Designing a Minibinder for a Phage Distal Tail Protein

Our target is a phage distal tail protein from an uncultured Romboutsia species.

Target sequence: MLVNNKNIDIFKCRCIKFTPNSSTYKNNSIVYTCNNINPFKGMNVEELRTVETIFIFYGSKENIQKNISRFIEEIKYSIVNIGSFYYEINIKTTSEPTVLTNNSCKLNLTFDLFNMYESEKSITINTSKTITINSPKPCYANLEILANTNVTEAVISINDTDITVNNIKGNETISIGSGKVLAGGKSKIEDVDIWEFPILRPGSNTIKVNREDVNVTVKYNERW

Starting binder: QEFSRSEKIKILKAYIRRLDNGENLKKTLKLLEQHSKKFAIDLGDEELYKRFDKLEKEGNAKSDEAIMKKFKKYKKITTKVIKEVEENQ

Co-folded model of the target and the binder:
Amino acid sequence: MLVNNKNIDIFKCRCIKFTPNSSTYKNNSIVYTCNNINPFKGMNVEELRTVETIFIFYGSKENIQKNISRFIEEIKYSIVNIGSFYYEINIKTTSEPTVLTNNSCKLNLTFDLFNMYESEKSITINTSKTITINSPKPCYANLEILANTNVTEAVISINDTDITVNNIKGNETISIGSGKVLAGGKSKIEDVDIWEFPILRPGSNTIKVNREDVNVTVKYNERW
Amino acid sequence: QEFSRSEKIKILKAYIRRLDNGENLKKTLKLLEQHSKKFAIDLGDEELYKRFDKLEKEGNAKSDEAIMKKFKKYKKITTKVIKEVEENQ
């Protein structure tokens, strides 16, 4: 188990429970704001899930207290990796530590789950390719655009959404994703016609580039 | 993923500049309309959103003259709001 790419062994603890729940809308969902018959059907808003966790800490009483404090500070706003999955979590509740033995303590934590995703996949496209998303949720497509020579204009289509990229400098990668449009570390937004960052949907996604001299690398994380 | 507030301001300024230069008028006006509403949402300014929404619903500008007339209304509102936001940072 990694927390922010750090093995939790450094805190002298083990995770004995890490359970993503299917958290549903609670009492707040009873107070509808639009349609009393089926208010959320019309919204299609995914409710925030929770993660229930249990950690066992080992050592002296003093070391356990120090390591619990250090662990909570590390994990409270973190990315957790277990096997093939990554969990973007924020602390929701903490319990009082429970003494198990003279040299061990149990800690229960509950987190809000903002995102559950797999390792990044990368596909390079020349003119056209279909990307299949096997997971049930949409994910962002991070784009890297590269040409060997200067290109005045390229149009990248993801399904029915076009992004126009102007003034591509040869051997300078243009990146579109993570809230930014960059070329060589500088903003490229003035040369790009973009409404929203592109999304890959569950199932088949067709990606096209209208030029053979422009390669587009699509990077994405399937979401669960 | 959303553009940050500073990136949204850069986008608005870029599209205003293109329209001032007469570049791709119809496409760029549509982008300006969409990003202006997104900017109002980011600011949490419901009155500003309603102003942009009403302006958008005044109908599609088909001629270059109609496009530029509608653009001038967007430019006036958007430039004032950007200036106020930048001065309060």

The structures here, and every effect on binding, are a prediction model's presumably sensible estimates, and none has been measured.

We begin with Arg18→Lys, in the binder's first helix. The arginine forms a salt bridge with target Asp193 and a hydrogen bond to the backbone of target Glu190. Predicted affinity falls, and we keep the starting design as the reference, our best so far. The model cannot place this variant with confidence. Lysine keeps the charge, but its single amino group may be unable to serve both partners as arginine's broad guanidinium does.

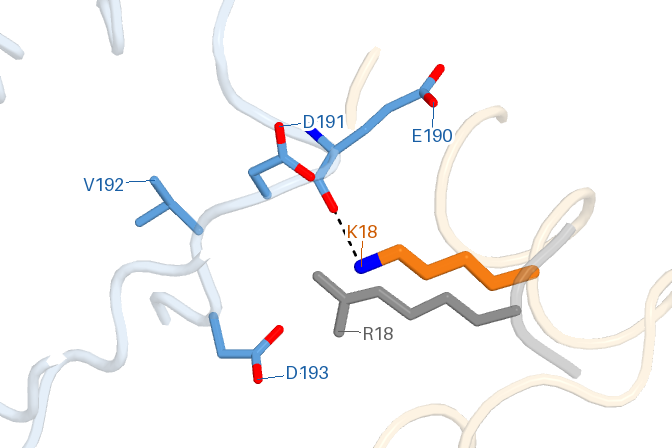
Arg18→Lys beside target Glu190, Asp191, Val192 and Asp193, with the old side chain in gray, the new one in orange and target residues in blue. Only one of the repeated predictions is pictured each time, with dashes for its possible hydrogen bonds; the text follows the consensus of the predictions, so the two can differ.

Next comes Ile11→Val, in the same helix, where the isoleucine rests against target Ile189. This edit is expected to enhance affinity greatly, and it becomes the reference. Valine still touches Ile189, while binder Phe3 now reaches target Val181 and binder Glu7 meets target Lys180. Perhaps removing one carbon lets the helix settle closer.

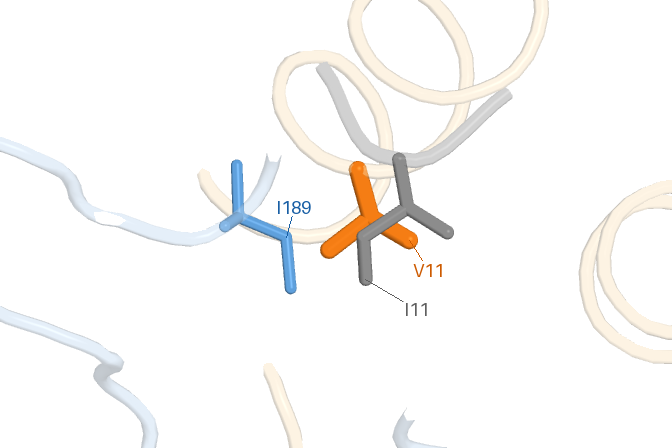
Ile11→Val next to target Ile189.

Now take Arg18→His. In the new reference, the arginine pairs with Asp193 and hydrogen-bonds to the target backbone at Glu190 and Val192. The variant ranks far lower, so arginine stays. No reliable pose emerges. Histidine is shorter and mostly neutral, and probably cannot span that network.

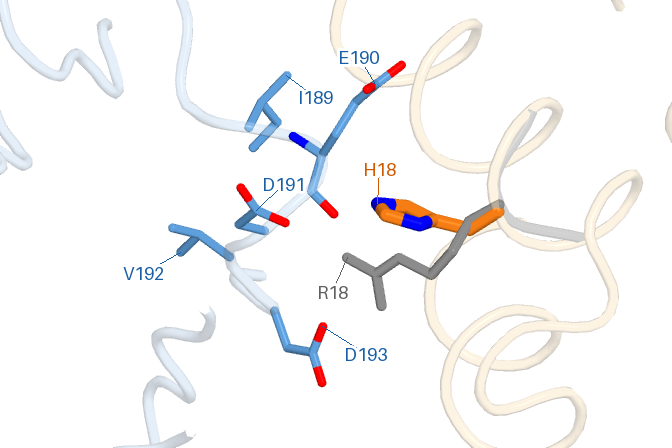
Arg18→His laid onto the earlier design's pose, near target Glu190, Val192 and Asp193.

Arg18→Met replaces the same salt bridge and backbone partner with a flexible, nonpolar chain. Predicted affinity falls sharply, and the reference stands. The placement is again uncertain. Methionine has much of arginine's length but offers these oxygens no charge or hydrogen-bond donor, which suggests that reach alone is insufficient.

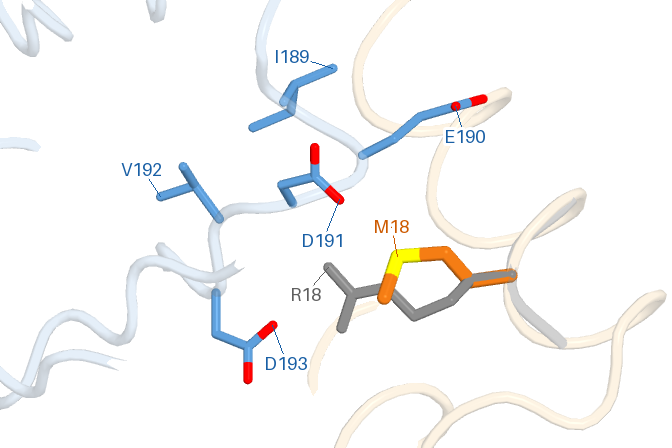
Arg18→Met overlaid on the earlier design's pose, with target residues Ile189 through Asp193.

One helical turn back, we try Tyr15→Gln. The tyrosine hydrogen-bonds to the target backbone at Val192 and Ile194. This design ranks higher and takes over as the reference. Glutamine bonds to Asp193 instead, and the binder shifts on the target. Binder Phe3 gains contact with Lys180 and Ile194, and binder Lys8 with Trp195. In exchange, binder Gln1 loses its backbone hydrogen bond to Tyr140, Glu7 leaves Lys180, and Lys27 stops resting on Asp193. The benefit may come from the whole rearrangement as much as from the new bond.

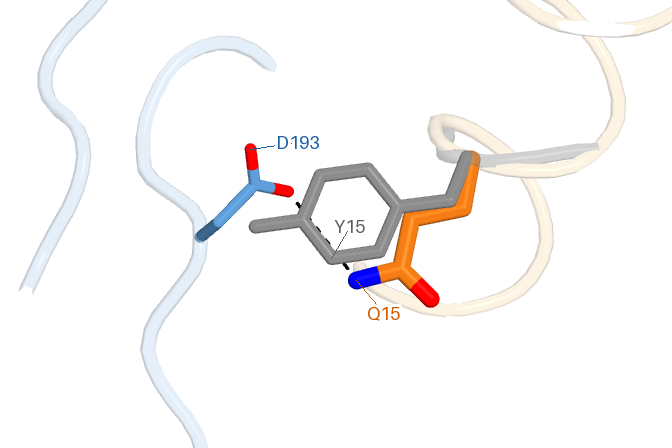
Tyr15→Gln and target Asp193, with the old binder laid onto the new pose.

The next step is Glu7→Arg, at a first-helix position that lies against target Ile189. We see a large drop in predicted affinity and keep glutamate. The model finds no convincing arrangement, so any explanation is tentative: a longer, positive side chain may fit poorly beside Ile189, or be repelled by target Lys180 nearby.

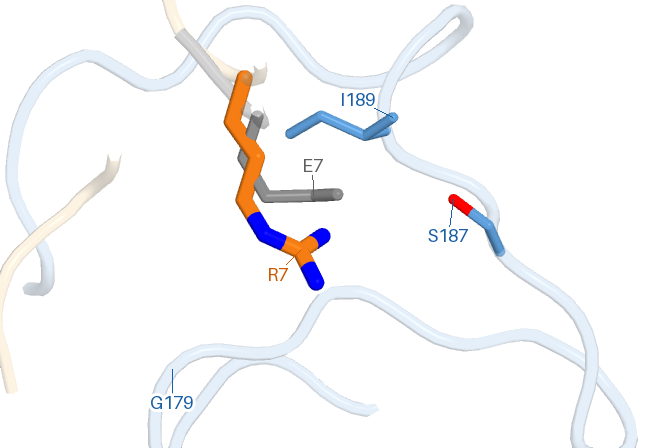
Glu7→Arg among target Gly179, Ser187 and Ile189.

We return to Arg18→Lys, now in the shifted pose, where arginine still holds Asp193 and the Glu190 backbone. It ranks lower than the reference and is set aside. This time we can see that lysine keeps the salt bridge but misses the backbone bond. Binder Gln15 also loses its bond to Asp193, binder Asn24 its bond to Glu153, and binder Lys27 its contact with Thr164. Charge alone apparently does only part of arginine's job.

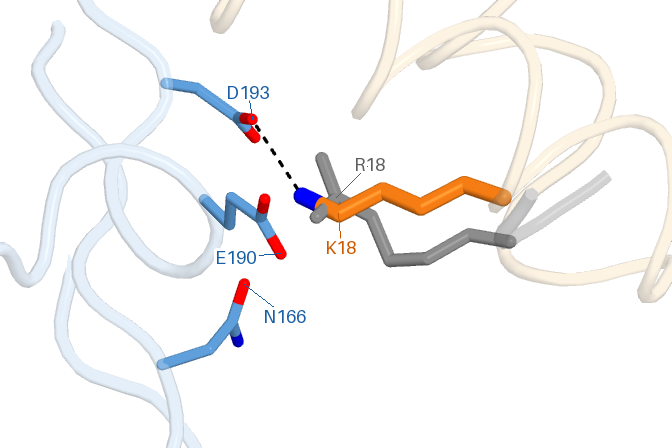
Arg18→Lys with target Asn166, Glu190 and Asp193.

Phe3→Leu takes us to the binder's N-terminal loop. The ring lies across target Gly179, Lys180, Val181, Ile189 and the stretch from Ile194 to Phe197. Predicted affinity rises, and we carry leucine forward. It touches a narrower patch, made of Ile189, Ile194, Trp195 and Phe197. These are all hydrophobic, so fitting them well may matter more than covering a wide area.

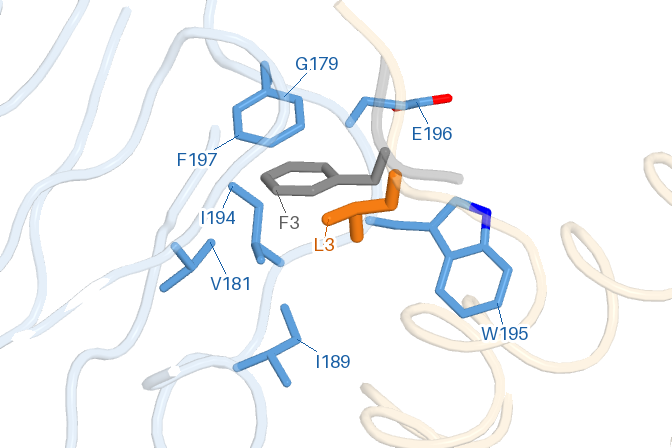
Phe3→Leu beside target residues including Ile189, Ile194, Trp195 and Phe197.

In the second helix, His35→Gly removes a ring that sits against target Trp195. The edit is expected to reduce affinity substantially, and we leave it behind. Glycine hardly reaches the tryptophan, and the salt bridges from binder Arg18 to Asp193 and binder Lys38 to Glu196 disappear. The missing side chain probably leaves a gap, and glycine's flexibility may also loosen the helix.

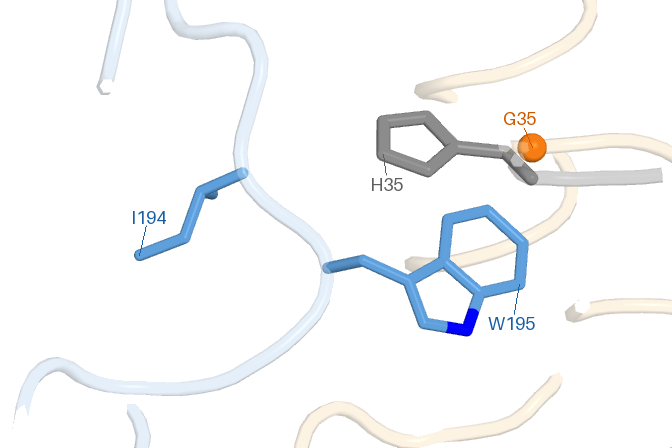
His35→Gly near target Ile194 and Trp195.

Lys8→Phe changes a first-helix residue that also lies against Trp195. The design ranks far lower, so lysine remains. There is no trustworthy pose to inspect. An aromatic ring can be a good partner for tryptophan, but this spot may need a slender chain that can bend around it.

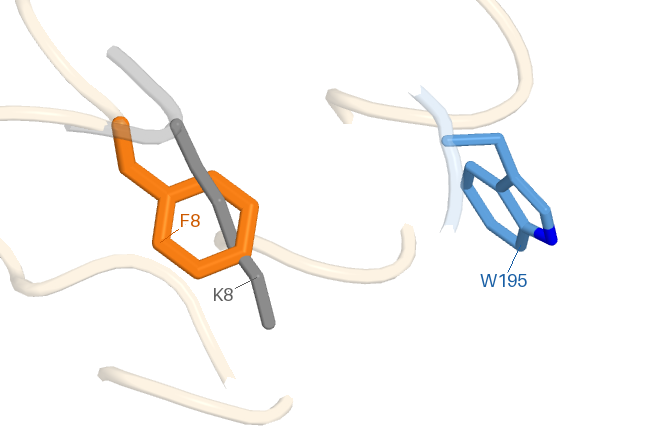
Lys8→Phe next to target Trp195.

One turn along is Leu12→Arg, where the leucine is another neighbor of Trp195. Down goes predicted affinity, by a wide margin, and the reference is unchanged. Arginine still touches the tryptophan, but binder Val11 no longer does, and the Lys38 salt bridge to Glu196 is lost. A long, charged side chain likely disturbs the close hydrophobic packing here.

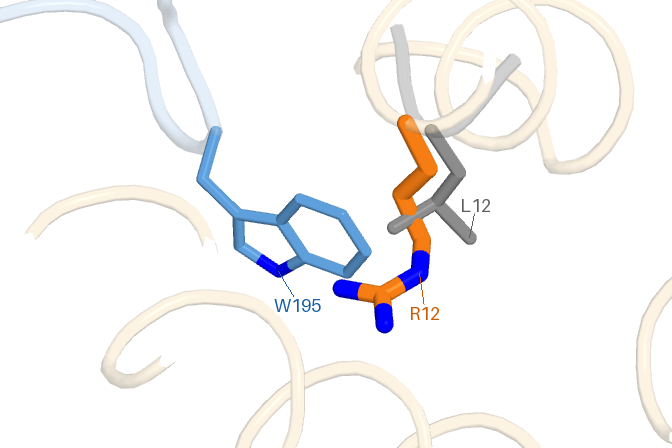
Leu12→Arg beside target Trp195.

Now we make three edits together, Glu7→Gln + His35→Phe + Val81→Leu. Glu7 only grazes target Gly179 and Ile189, His35 rests on Trp195, and Val81, in the fourth helix, has no lasting contact with the target. The combination is expected to enhance affinity, and all three edits enter the reference. Gln7 hydrogen-bonds to the Gly179 backbone and lies against Ile189, Phe35 spreads over Asp193, Ile194 and Trp195, and Leu81 stays away from the interface. The amide's new bond and the larger ring are both plausible contributors, but we cannot credit any one edit.

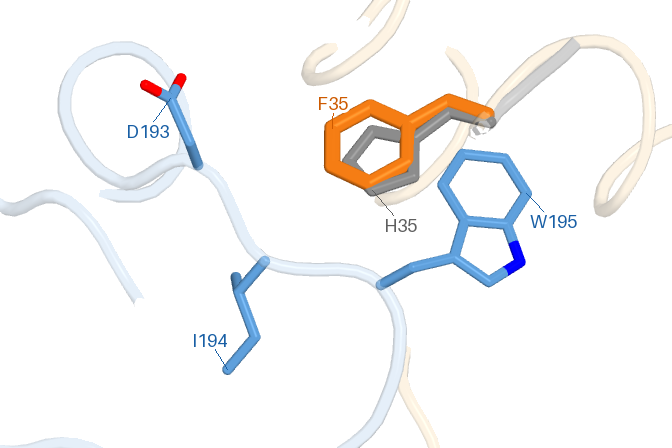
His35→Phe with target Asp193, Ile194 and Trp195.

With Arg18→Tyr, we put an aromatic ring in place of the arginine that joins Asp193 and the Glu190 backbone. This variant ranks far below the reference and is dropped. Its position on the target is unresolved. Tyrosine can donate a hydrogen bond but has no positive charge, and of the residues tried here, only arginine seems able to supply both interactions.

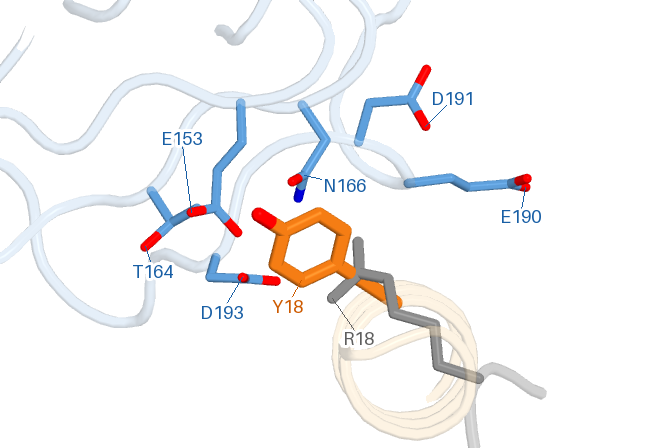
Arg18→Tyr laid onto the earlier design's pose, with target residues including Glu190, Asp191 and Asp193.

Phe35→Gln swaps the ring covering Asp193, Ile194 and Trp195 for a polar amide. Predicted affinity falls steeply, so we keep phenylalanine. Glutamine retains only the Trp195 contact. Elsewhere, binder Gln7 leaves Ile189, Lys27 leaves Thr164, and Lys38 loses its salt bridge to Glu196. Together with the glycine result, this suggests that a ring at position 35 helps seat the binder.

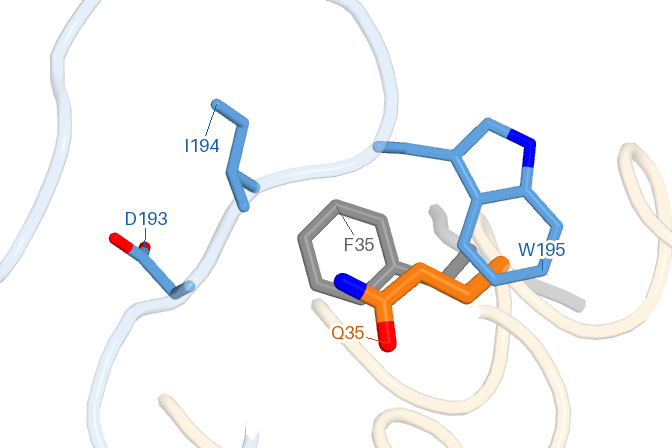
Phe35→Gln alongside target Asp193, Ile194 and Trp195.

Back in the N-terminal loop, we try Glu2→His. The glutamate just brushes target Gly179 and Phe197. Predicted affinity is essentially unchanged, and the reference stays. Histidine makes the same faint contacts, so this position probably contributes little.

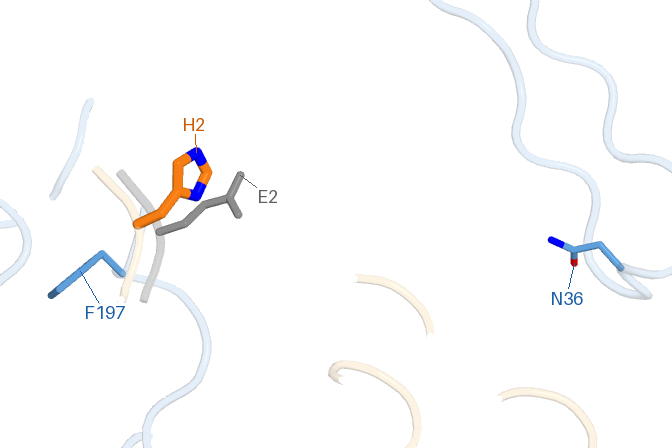
Glu2→His with target Asn36 and Phe197.

The best design overall carries Phe3→Leu + Glu7→Gln + Ile11→Val + Tyr15→Gln + His35→Phe + Val81→Leu. It ranks far higher than the start, and the model is confident in its interface.

Final binder: QELSRSQKIKVLKAQIRRLDNGENLKKTLKLLEQFSKKFAIDLGDEELYKRFDKLEKEGNAKSDEAIMKKFKKYKKITTKLIKEVEENQ

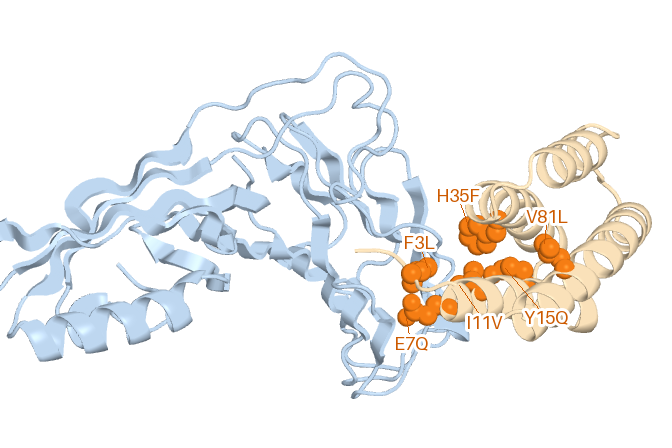
The whole final complex, with the target in pale blue, the binder in pale orange and side chains that differ from the start as orange spheres.

So what does this target want from a binder? The predictions favor close packing around its Ile189, Ile194, Trp195 and Phe197. That means modest aliphatic side chains at binder positions 3, 11 and 12, the flexible lysine at 8, and a ring at 35, where the best design has phenylalanine.

On the polar side, they favor arginine at binder position 18, engaging both Asp193 and the Glu190 backbone, with glutamine at 15 also bonding to Asp193. Glutamine at 7 reaches the Gly179 backbone, though its own contribution is untested. Binder Lys27 and Lys38 add salt bridges to target Glu153 and Glu196.

The predictions argue against lysine, histidine, methionine or tyrosine at 18, arginine at 7 or 12, phenylalanine at 8, and glycine or glutamine at 35. Where the packing is close, they twice favor a slightly smaller hydrophobic side chain, so extra bulk should never be assumed to help.